# A nanobody against Corynebacterium glutaredoxin, change by change

The target was glutaredoxin from Corynebacterium, modelled with this sequence: MKKVELMVRSTCGSCERVAGQIAPVVAKHGVQLALVDVDQDPELAAEYGDRVPVVVIDGEEFACWEVDNDDLDAELSN

The binder was a nanobody (VHH) with this starting sequence: QWQLVESGGGLVQAGGSLRLSCTASGFTFSDRLVGWYRQTAGNEREWVAFIVRERFAVYADSVKGRFTISRDNAKNTVYLQMNSLKPEDTAVYYCATDKGYFGRFWLDPNYWGQGTPVTVSS

Computed backbone of the complex, before any changes:
Amino acid sequence: MKKVELMVRSTCGSCERVAGQIAPVVAKHGVQLALVDVDQDPELAAEYGDRVPVVVIDGEEFACWEVDNDDLDAELSN
Amino acid sequence: QWQLVESGGGLVQAGGSLRLSCTASGFTFSDRLVGWYRQTAGNEREWVAFIVRERFAVYADSVKGRFTISRDNAKNTVYLQMNSLKPEDTAVYYCATDKGYFGRFWLDPNYWGQGTPVTVSS
């Protein structure tokens, strides 16, 4: 089962927008979606903190800053 | 004992409003993701909204603009303000959360309340 993680920060307005954008697509596929606060883990903050929001699918970065829902839908369909 | 208790459901006319509450006992919500879900007879539970912390809130398209989720950590309570209600909003509403990871919040929660029924008559 695929897992979708959205790397976020609490002070990130675009992270909220992207979370709302992708949640329906992820839910449609019955895939797990996690919101990951990078500030709770120093390694995540170092890797993603300057680039949030970041969509990670099964541990591999799929997109950052903006997400195309059609691309995401296609990726989760395979 | 970890418990989630929903309240505030009832019968309301279309176009009306209700405010649901979900209070945790035996634990604190803290930074956990708390979500509202709803279920109609014969269907799986449907995600409605979730909130992380005080202001990071996300809504299903079917309720966006009409429902507002909020939390009050001092009262250990999450609210769902439902405005402009429609008959299709009729369902049993559940709040749910997960024990959470340090900094991870899943939309597949392990702890559910008992549910509070909402009926919207036309």

The site combined strand residues of the target, notably Gln32 to Asp37, with a helical face around Glu16, Ala19 and Ala23 and a loop around Ser10. In the binder's CDR3 loop, Gly103, Phe105 and Leu107 made backbone hydrogen bonds to target Asp37, Leu35 and Leu33, respectively. The CDR2 loop set its side chains against the strands and the helix.

All structures and outcomes here were computed rather than measured, with binding judged by how a structure prediction model rated each interface. Residues are numbered sequentially along each chain, not by an antibody scheme. Each variant was made from the best design so far, called the parent sequence.

## 1. Phenylalanine 56 to histidine, glycine 103 to leucine

Binder Phe56 lay against target Val8, Cys15, Glu16 and Leu35, while Gly103 paired with the backbone of target Asp37. The variant was predicted to bind more weakly, and the model could not place it reliably. Histidine may have been too polar for that patch, or leucine too bulky for the backbone pairing.

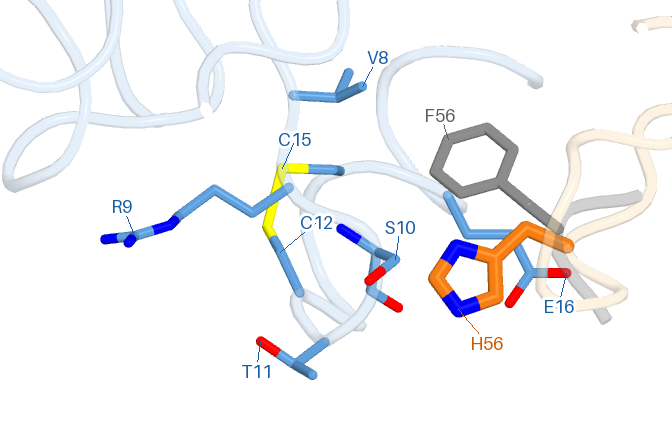
Phenylalanine 56 to histidine, overlaid on the parent's pose, with the old side chain gray, the new one orange, and target residues including Val8, Cys15 and Glu16 blue. In every panel, a dashed line is a polar contact in that particular model; only those that persist from model to model count as bonds in the text.

## 2. Phenylalanine 56 to arginine, phenylalanine 105 to tyrosine

Binder Phe56 covered the patch around target Val8, and Phe105 shared a backbone hydrogen bond with target Leu35. Predicted affinity fell, and no dependable binding geometry emerged. Burying a charge is costly, which made arginine a plausible cause, although it was not tested alone.

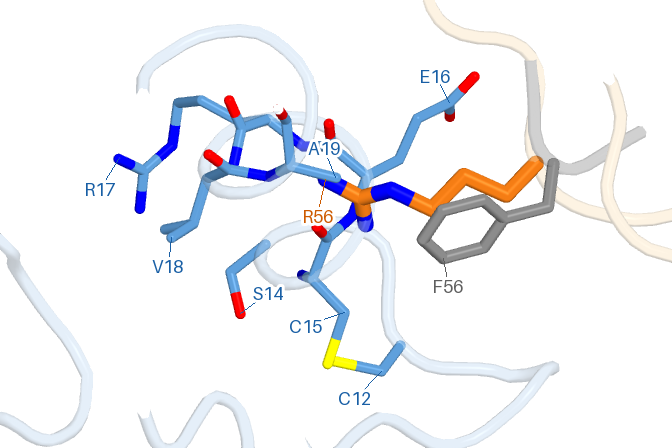
Phenylalanine 56 to arginine, overlaid on the parent's pose, near target Cys12, Cys15, Glu16 and Ala19.

## 3. Valine 58 to leucine, glycine 103 to tyrosine

Binder Val58 touched Ala19 on the target helix, and Gly103 bonded to the backbone of target Asp37. The calculation disfavored this pair and left its contacts uncertain. Both variants with a large residue at 103 had now lost, suggesting little room there, but each carried a second change.

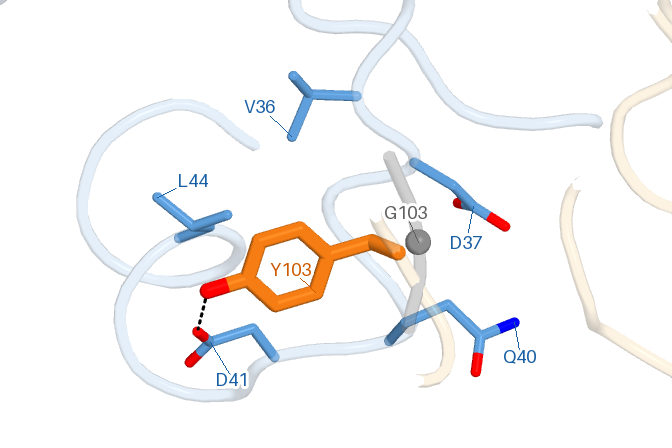
Glycine 103 to tyrosine, with target Val36, Asp37, Gln40, Asp41 and Leu44.

## 4. Arginine 53 to leucine, phenylalanine 105 to tyrosine

In CDR2, Arg53 formed a salt bridge with target Asp37, and in CDR3, Phe105 paired with target Leu35. This variant was predicted to bind more tightly and became the parent sequence.

Leu53 rested against target Ser10 and Asp37, and Tyr105 kept the backbone bond. An exposed salt bridge often contributes little because water competes for both charges, so leucine's packing may have been worth more. Neither change could be credited alone, although the result pointed further toward Arg56 as the problem in variant 2.

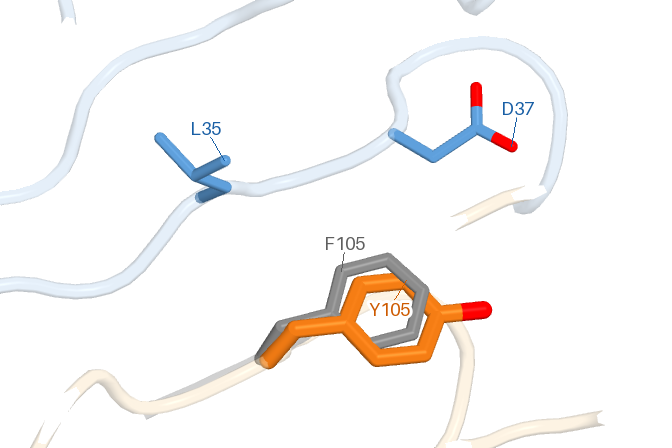
Phenylalanine 105 to tyrosine, with target Leu35 and Asp37.

## 5. Phenylalanine 50 to tyrosine, leucine 107 to asparagine

Binder Phe50 contacted target Leu35. Leu107 touched target Leu33 and Leu35 and bonded to the backbone of the former. Predicted binding was greatly reduced, with no trustworthy arrangement of the complex. Both changes brought polar groups toward the target's leucines, where they probably lacked hydrogen-bond partners.

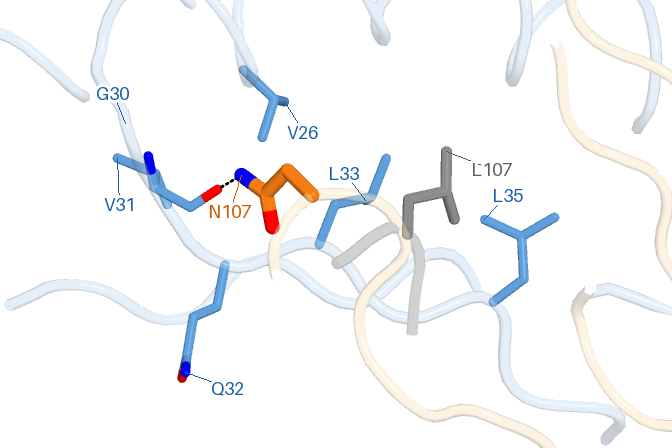
Leucine 107 to asparagine, with target residues including Val31, Leu33 and Leu35.

## 6. Valine 52 to tryptophan, phenylalanine 56 to valine

Binder Val52 only grazed target Leu35, whereas Phe56 reached target Val8, Ser10, Cys15, Glu16 and Leu35. The variant was predicted to bind worse, and its position was unresolved. Valine probably could not cover the surface that the ring had, and tryptophan may have crowded its neighbours.

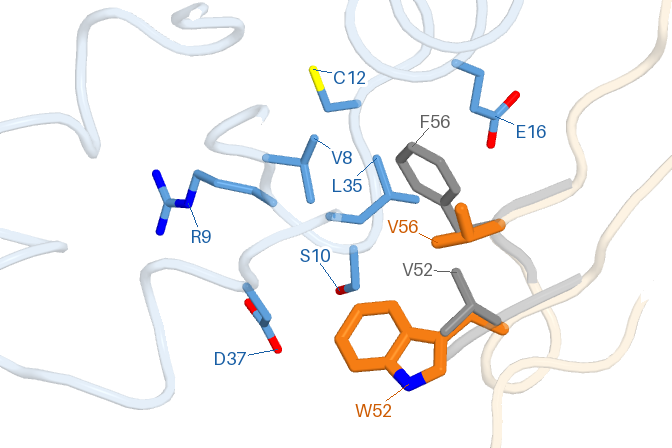
Phenylalanine 56 to valine and valine 52 to tryptophan, overlaid on the parent's pose, near target Val8, Ser10, Glu16 and Leu35.

## 7. Valine 52 to asparagine

This change involved only binder Val52, with its marginal contact to target Leu35. Predicted affinity fell sharply, and the model found no convincing placement. So light a contact did not explain the loss. Valine may have supported the shape of CDR2, since its β-branched side chain suits an extended backbone.

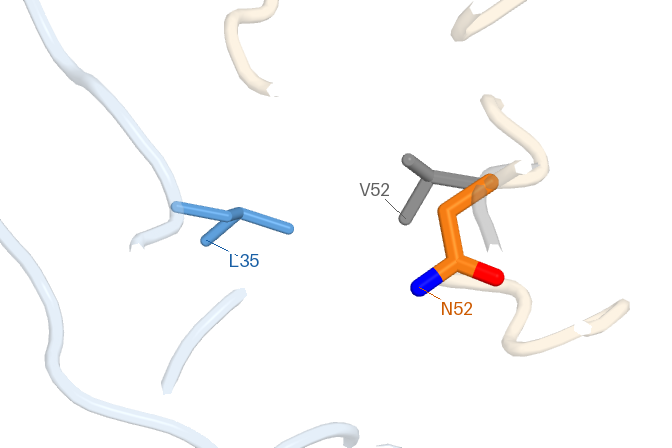
Valine 52 to asparagine, overlaid on the parent's pose, beside target Leu35.

## 8. Phenylalanine 56 to serine, tryptophan 106 to tyrosine

Binder Phe56 spanned the target's strands and helix, while Trp106 lay across target Lys3, Gln32, Leu33 and Ala34. The variant was strongly disfavored by the calculation, and its contacts could not be assigned. Shrinking both aromatic side chains likely removed too much buried surface.

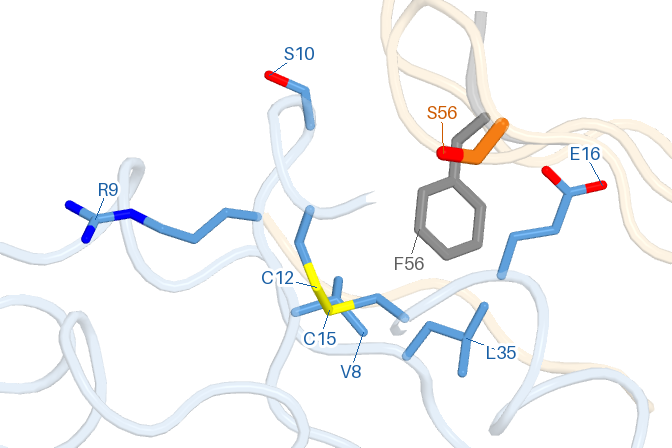
Phenylalanine 56 to serine, with target residues including Val8, Cys15, Glu16 and Leu35.

## 9. Valine 58 to asparagine

In the parent sequence, Val58 met target Glu16 and Ala19. With asparagine there, the nanobody was predicted to bind much more weakly and had no well-defined position. This single change suggested that the helical face around the methyl group of target Ala19 needed a nonpolar partner.

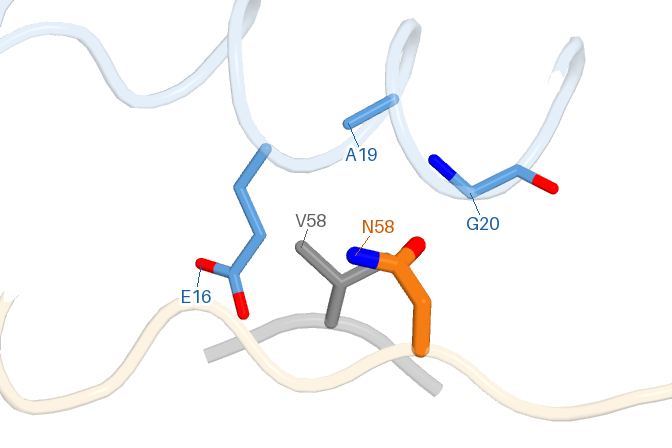
Valine 58 to asparagine, with target Glu16, Ala19 and Gly20.

## 10. Phenylalanine 29 to leucine, leucine 107 to valine

Phe29, in CDR1, had no persistent contact with the target. Binder Leu107 touched target Leu33 and Leu35. Predicted binding improved, and both changes were carried forward.

Leu29 also stayed out of the interface. Val107 kept the backbone bond and packing with target Leu33 but no longer reached Leu35, and binder Val58 lost its contact with target Glu16. These contacts did not account for the gain. Valine's preference for strands, or an indirect effect of Leu29, may have helped.

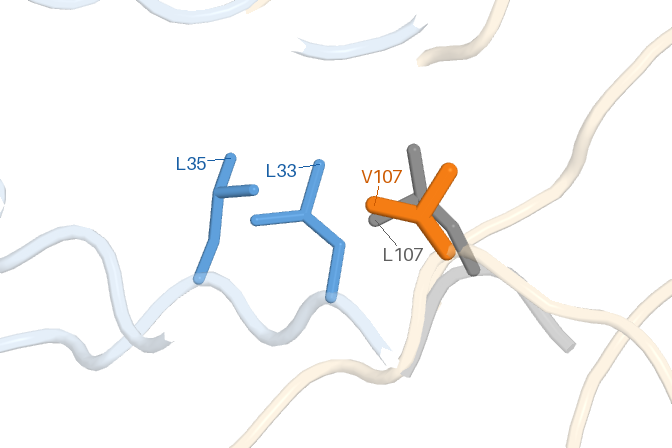
Leucine 107 to valine, with target Leu33 and Leu35.

## 11. Valine 52 to leucine, leucine 53 to glycine

Binder Val52 brushed target Leu35, and Leu53 sat against target Ser10 and Asp37. The variant was predicted to bind far worse.

Leu52 and the binder's own Leu33 now both pressed against target Leu35. However, Gly53 made no lasting contact, and binder Trp106 lost target Lys3. Glycine may have cost packing and loosened the loop, or position 52 may have needed valine's particular shape.

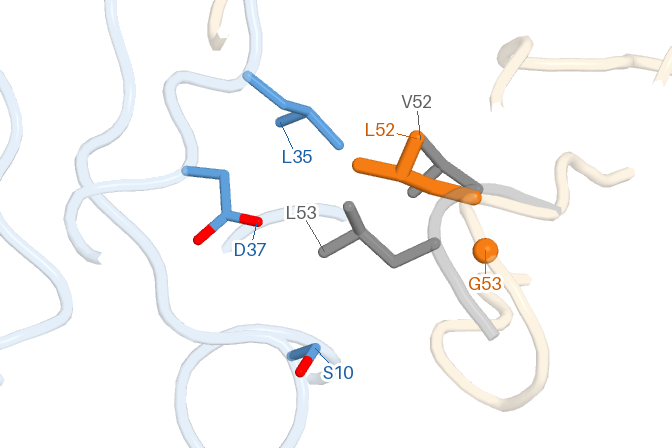
Leucine 53 to glycine and valine 52 to leucine, with target Ser10, Leu35 and Asp37.

## 12. Phenylalanine 102 to tyrosine, tyrosine 105 to asparagine

In CDR3, Phe102 touched target Gln40, and Tyr105 paired with the backbone of target Leu35. Predicted affinity dropped steeply, leaving no reliable picture of the complex. Asparagine favors strands less than aromatic residues do and may have disturbed the pairing, though Tyr102 could also have contributed.

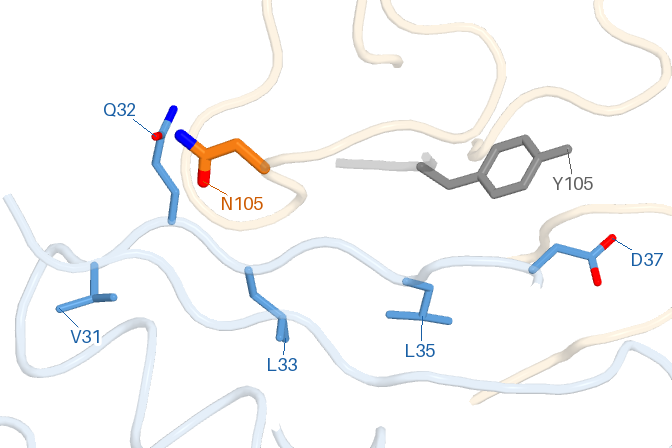
Tyrosine 105 to asparagine, overlaid on the parent's pose, near target Leu33, Leu35 and Asp37.

## 13. Phenylalanine 50 to valine, phenylalanine 102 to leucine

Binder Phe50 leaned on target Leu35, and Phe102 on target Gln40. The calculation heavily disfavored the variant. Leu102 still reached Gln40, but Val50 had no regular contact with the target. Lost cover over target Leu35 was therefore the likelier cause, although the changes were not separated.

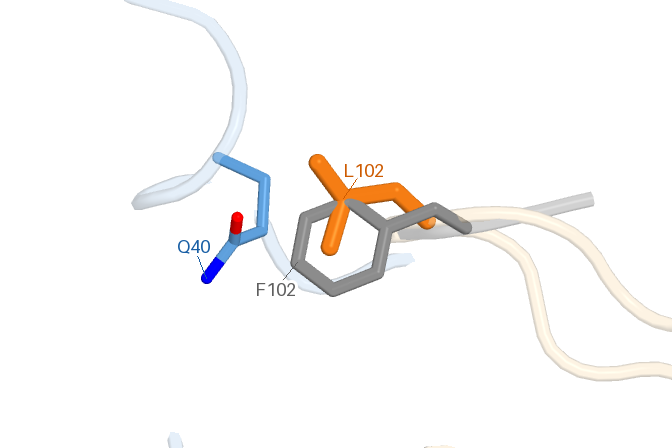
Phenylalanine 102 to leucine, beside target Gln40.

## 14. Valine 58 to isoleucine

At this stage, binder Val58 touched only target Ala19. Predicted affinity rose, and Ile58 joined the parent sequence.

Isoleucine reached target Glu16, Ala19 and Gly20. The backbone of binder Ala57 gained a hydrogen bond to target Glu16, and framework Trp47 gained contact with target Pro24, while binder Phe56 lost one with Ala19. Alanine and glycine leave a shallow surface on a helix, which the extra carbon probably filled. Leucine here had lost in variant 3, perhaps through its different branching or the accompanying Tyr103.

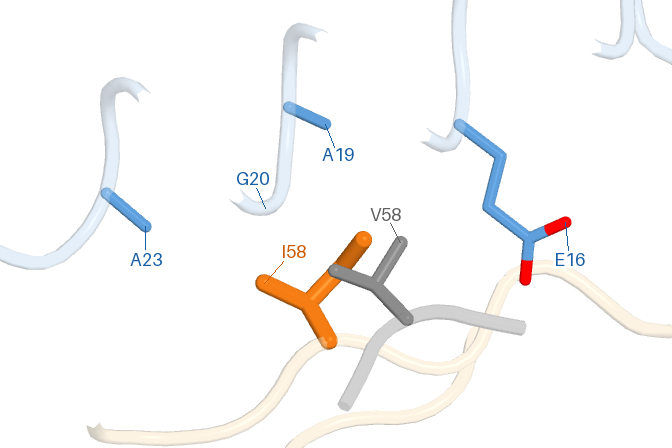
Valine 58 to isoleucine, with target Glu16, Ala19, Gly20 and Ala23.

## 15. Isoleucine 58 to valine, glycine 100 to proline

Binder Ile58 covered target Glu16, Ala19 and Gly20, whereas Gly100 in CDR3 had no consistent target contact. Predicted binding was essentially unchanged, so the parent sequence was kept.

Val58 touched only Ala19, and the contacts just gained by Trp47 and Ala57 disappeared. Pro100 stayed clear of the target, but binder Tyr105 gained a hydrogen bond to target Gln40. Proline may have stiffened CDR3 enough to offset the loss of isoleucine.

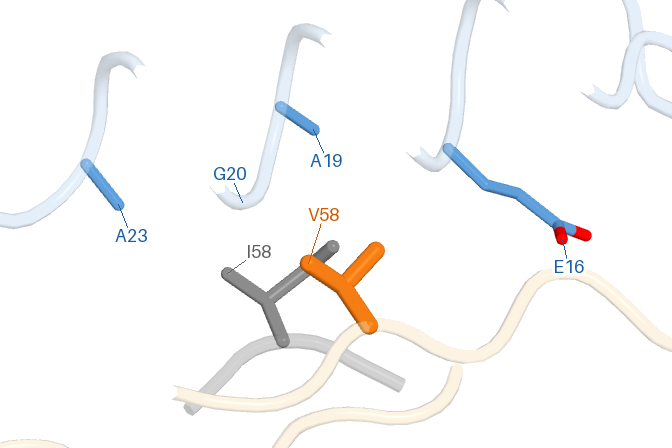
Isoleucine 58 to valine, with target Glu16, Ala19, Gly20 and Ala23.

## 16. Tryptophan 106 to proline

Binder Trp106 covered target Lys3, Gln32, Leu33 and Ala34. The variant was predicted to bind much more weakly and could not be positioned with confidence. Proline lacks both the broad ring and a backbone NH, so it probably removed packing and distorted the pairing on either side.

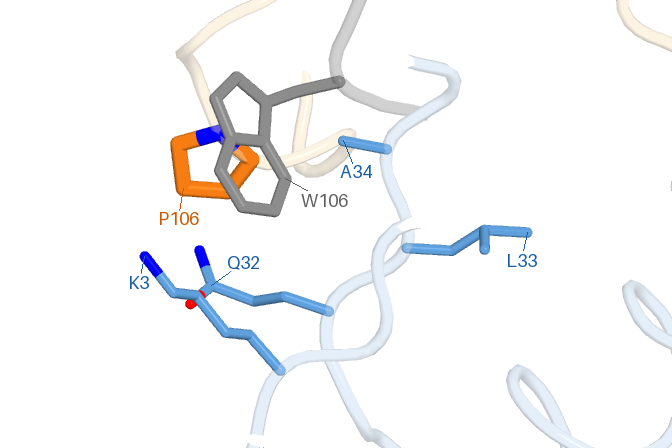
Tryptophan 106 to proline, overlaid on the parent's pose, with target Lys3, Gln32, Leu33 and Ala34.

## What this target wants from a binder

The best design was variant 14, with this sequence: QWQLVESGGGLVQAGGSLRLSCTASGFTLSDRLVGWYRQTAGNEREWVAFIVLERFAIYADSVKGRFTISRDNAKNTVYLQMNSLKPEDTAVYYCATDKGYFGRYWVDPNYWGQGTPVTVSS

It differed from the start by Leu29, Leu53, Ile58, Tyr105 and Val107. It was predicted to bind far better than the starting nanobody, although confidence in its modelled interface was only moderate.

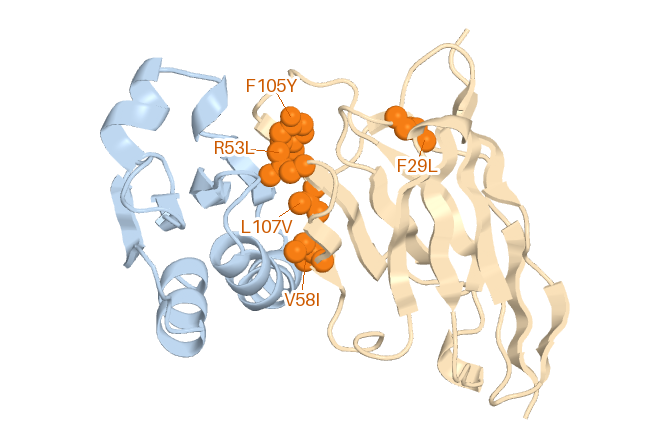
The final complex, with the target pale blue, the binder pale orange, and side chains that differ from the start as orange spheres.

The predictions favored a CDR3 that paired its backbone with target Leu33, Leu35 and Asp37. The preferred binder residues there were glycine at 103, an aromatic residue at 105, tryptophan at 106 and a compact nonpolar residue at 107. Binder Arg104 kept a salt bridge with target Glu5, but its value was never tested.

In CDR2, the predictions favored well-fitted nonpolar side chains: Phe50 over target Leu35, valine at 52, Leu53 beside target Ser10, Phe56 against target Val8 and Cys15, and Ile58 on the helix.

The clearest things to avoid, each disfavored by the calculation as a single change, were asparagine at binder position 52 or 58 and proline at 106. Paired changes argued less directly against replacing Phe50 or Phe56, adding bulk at 103, or placing glycine at 53 or asparagine at 105 or 107.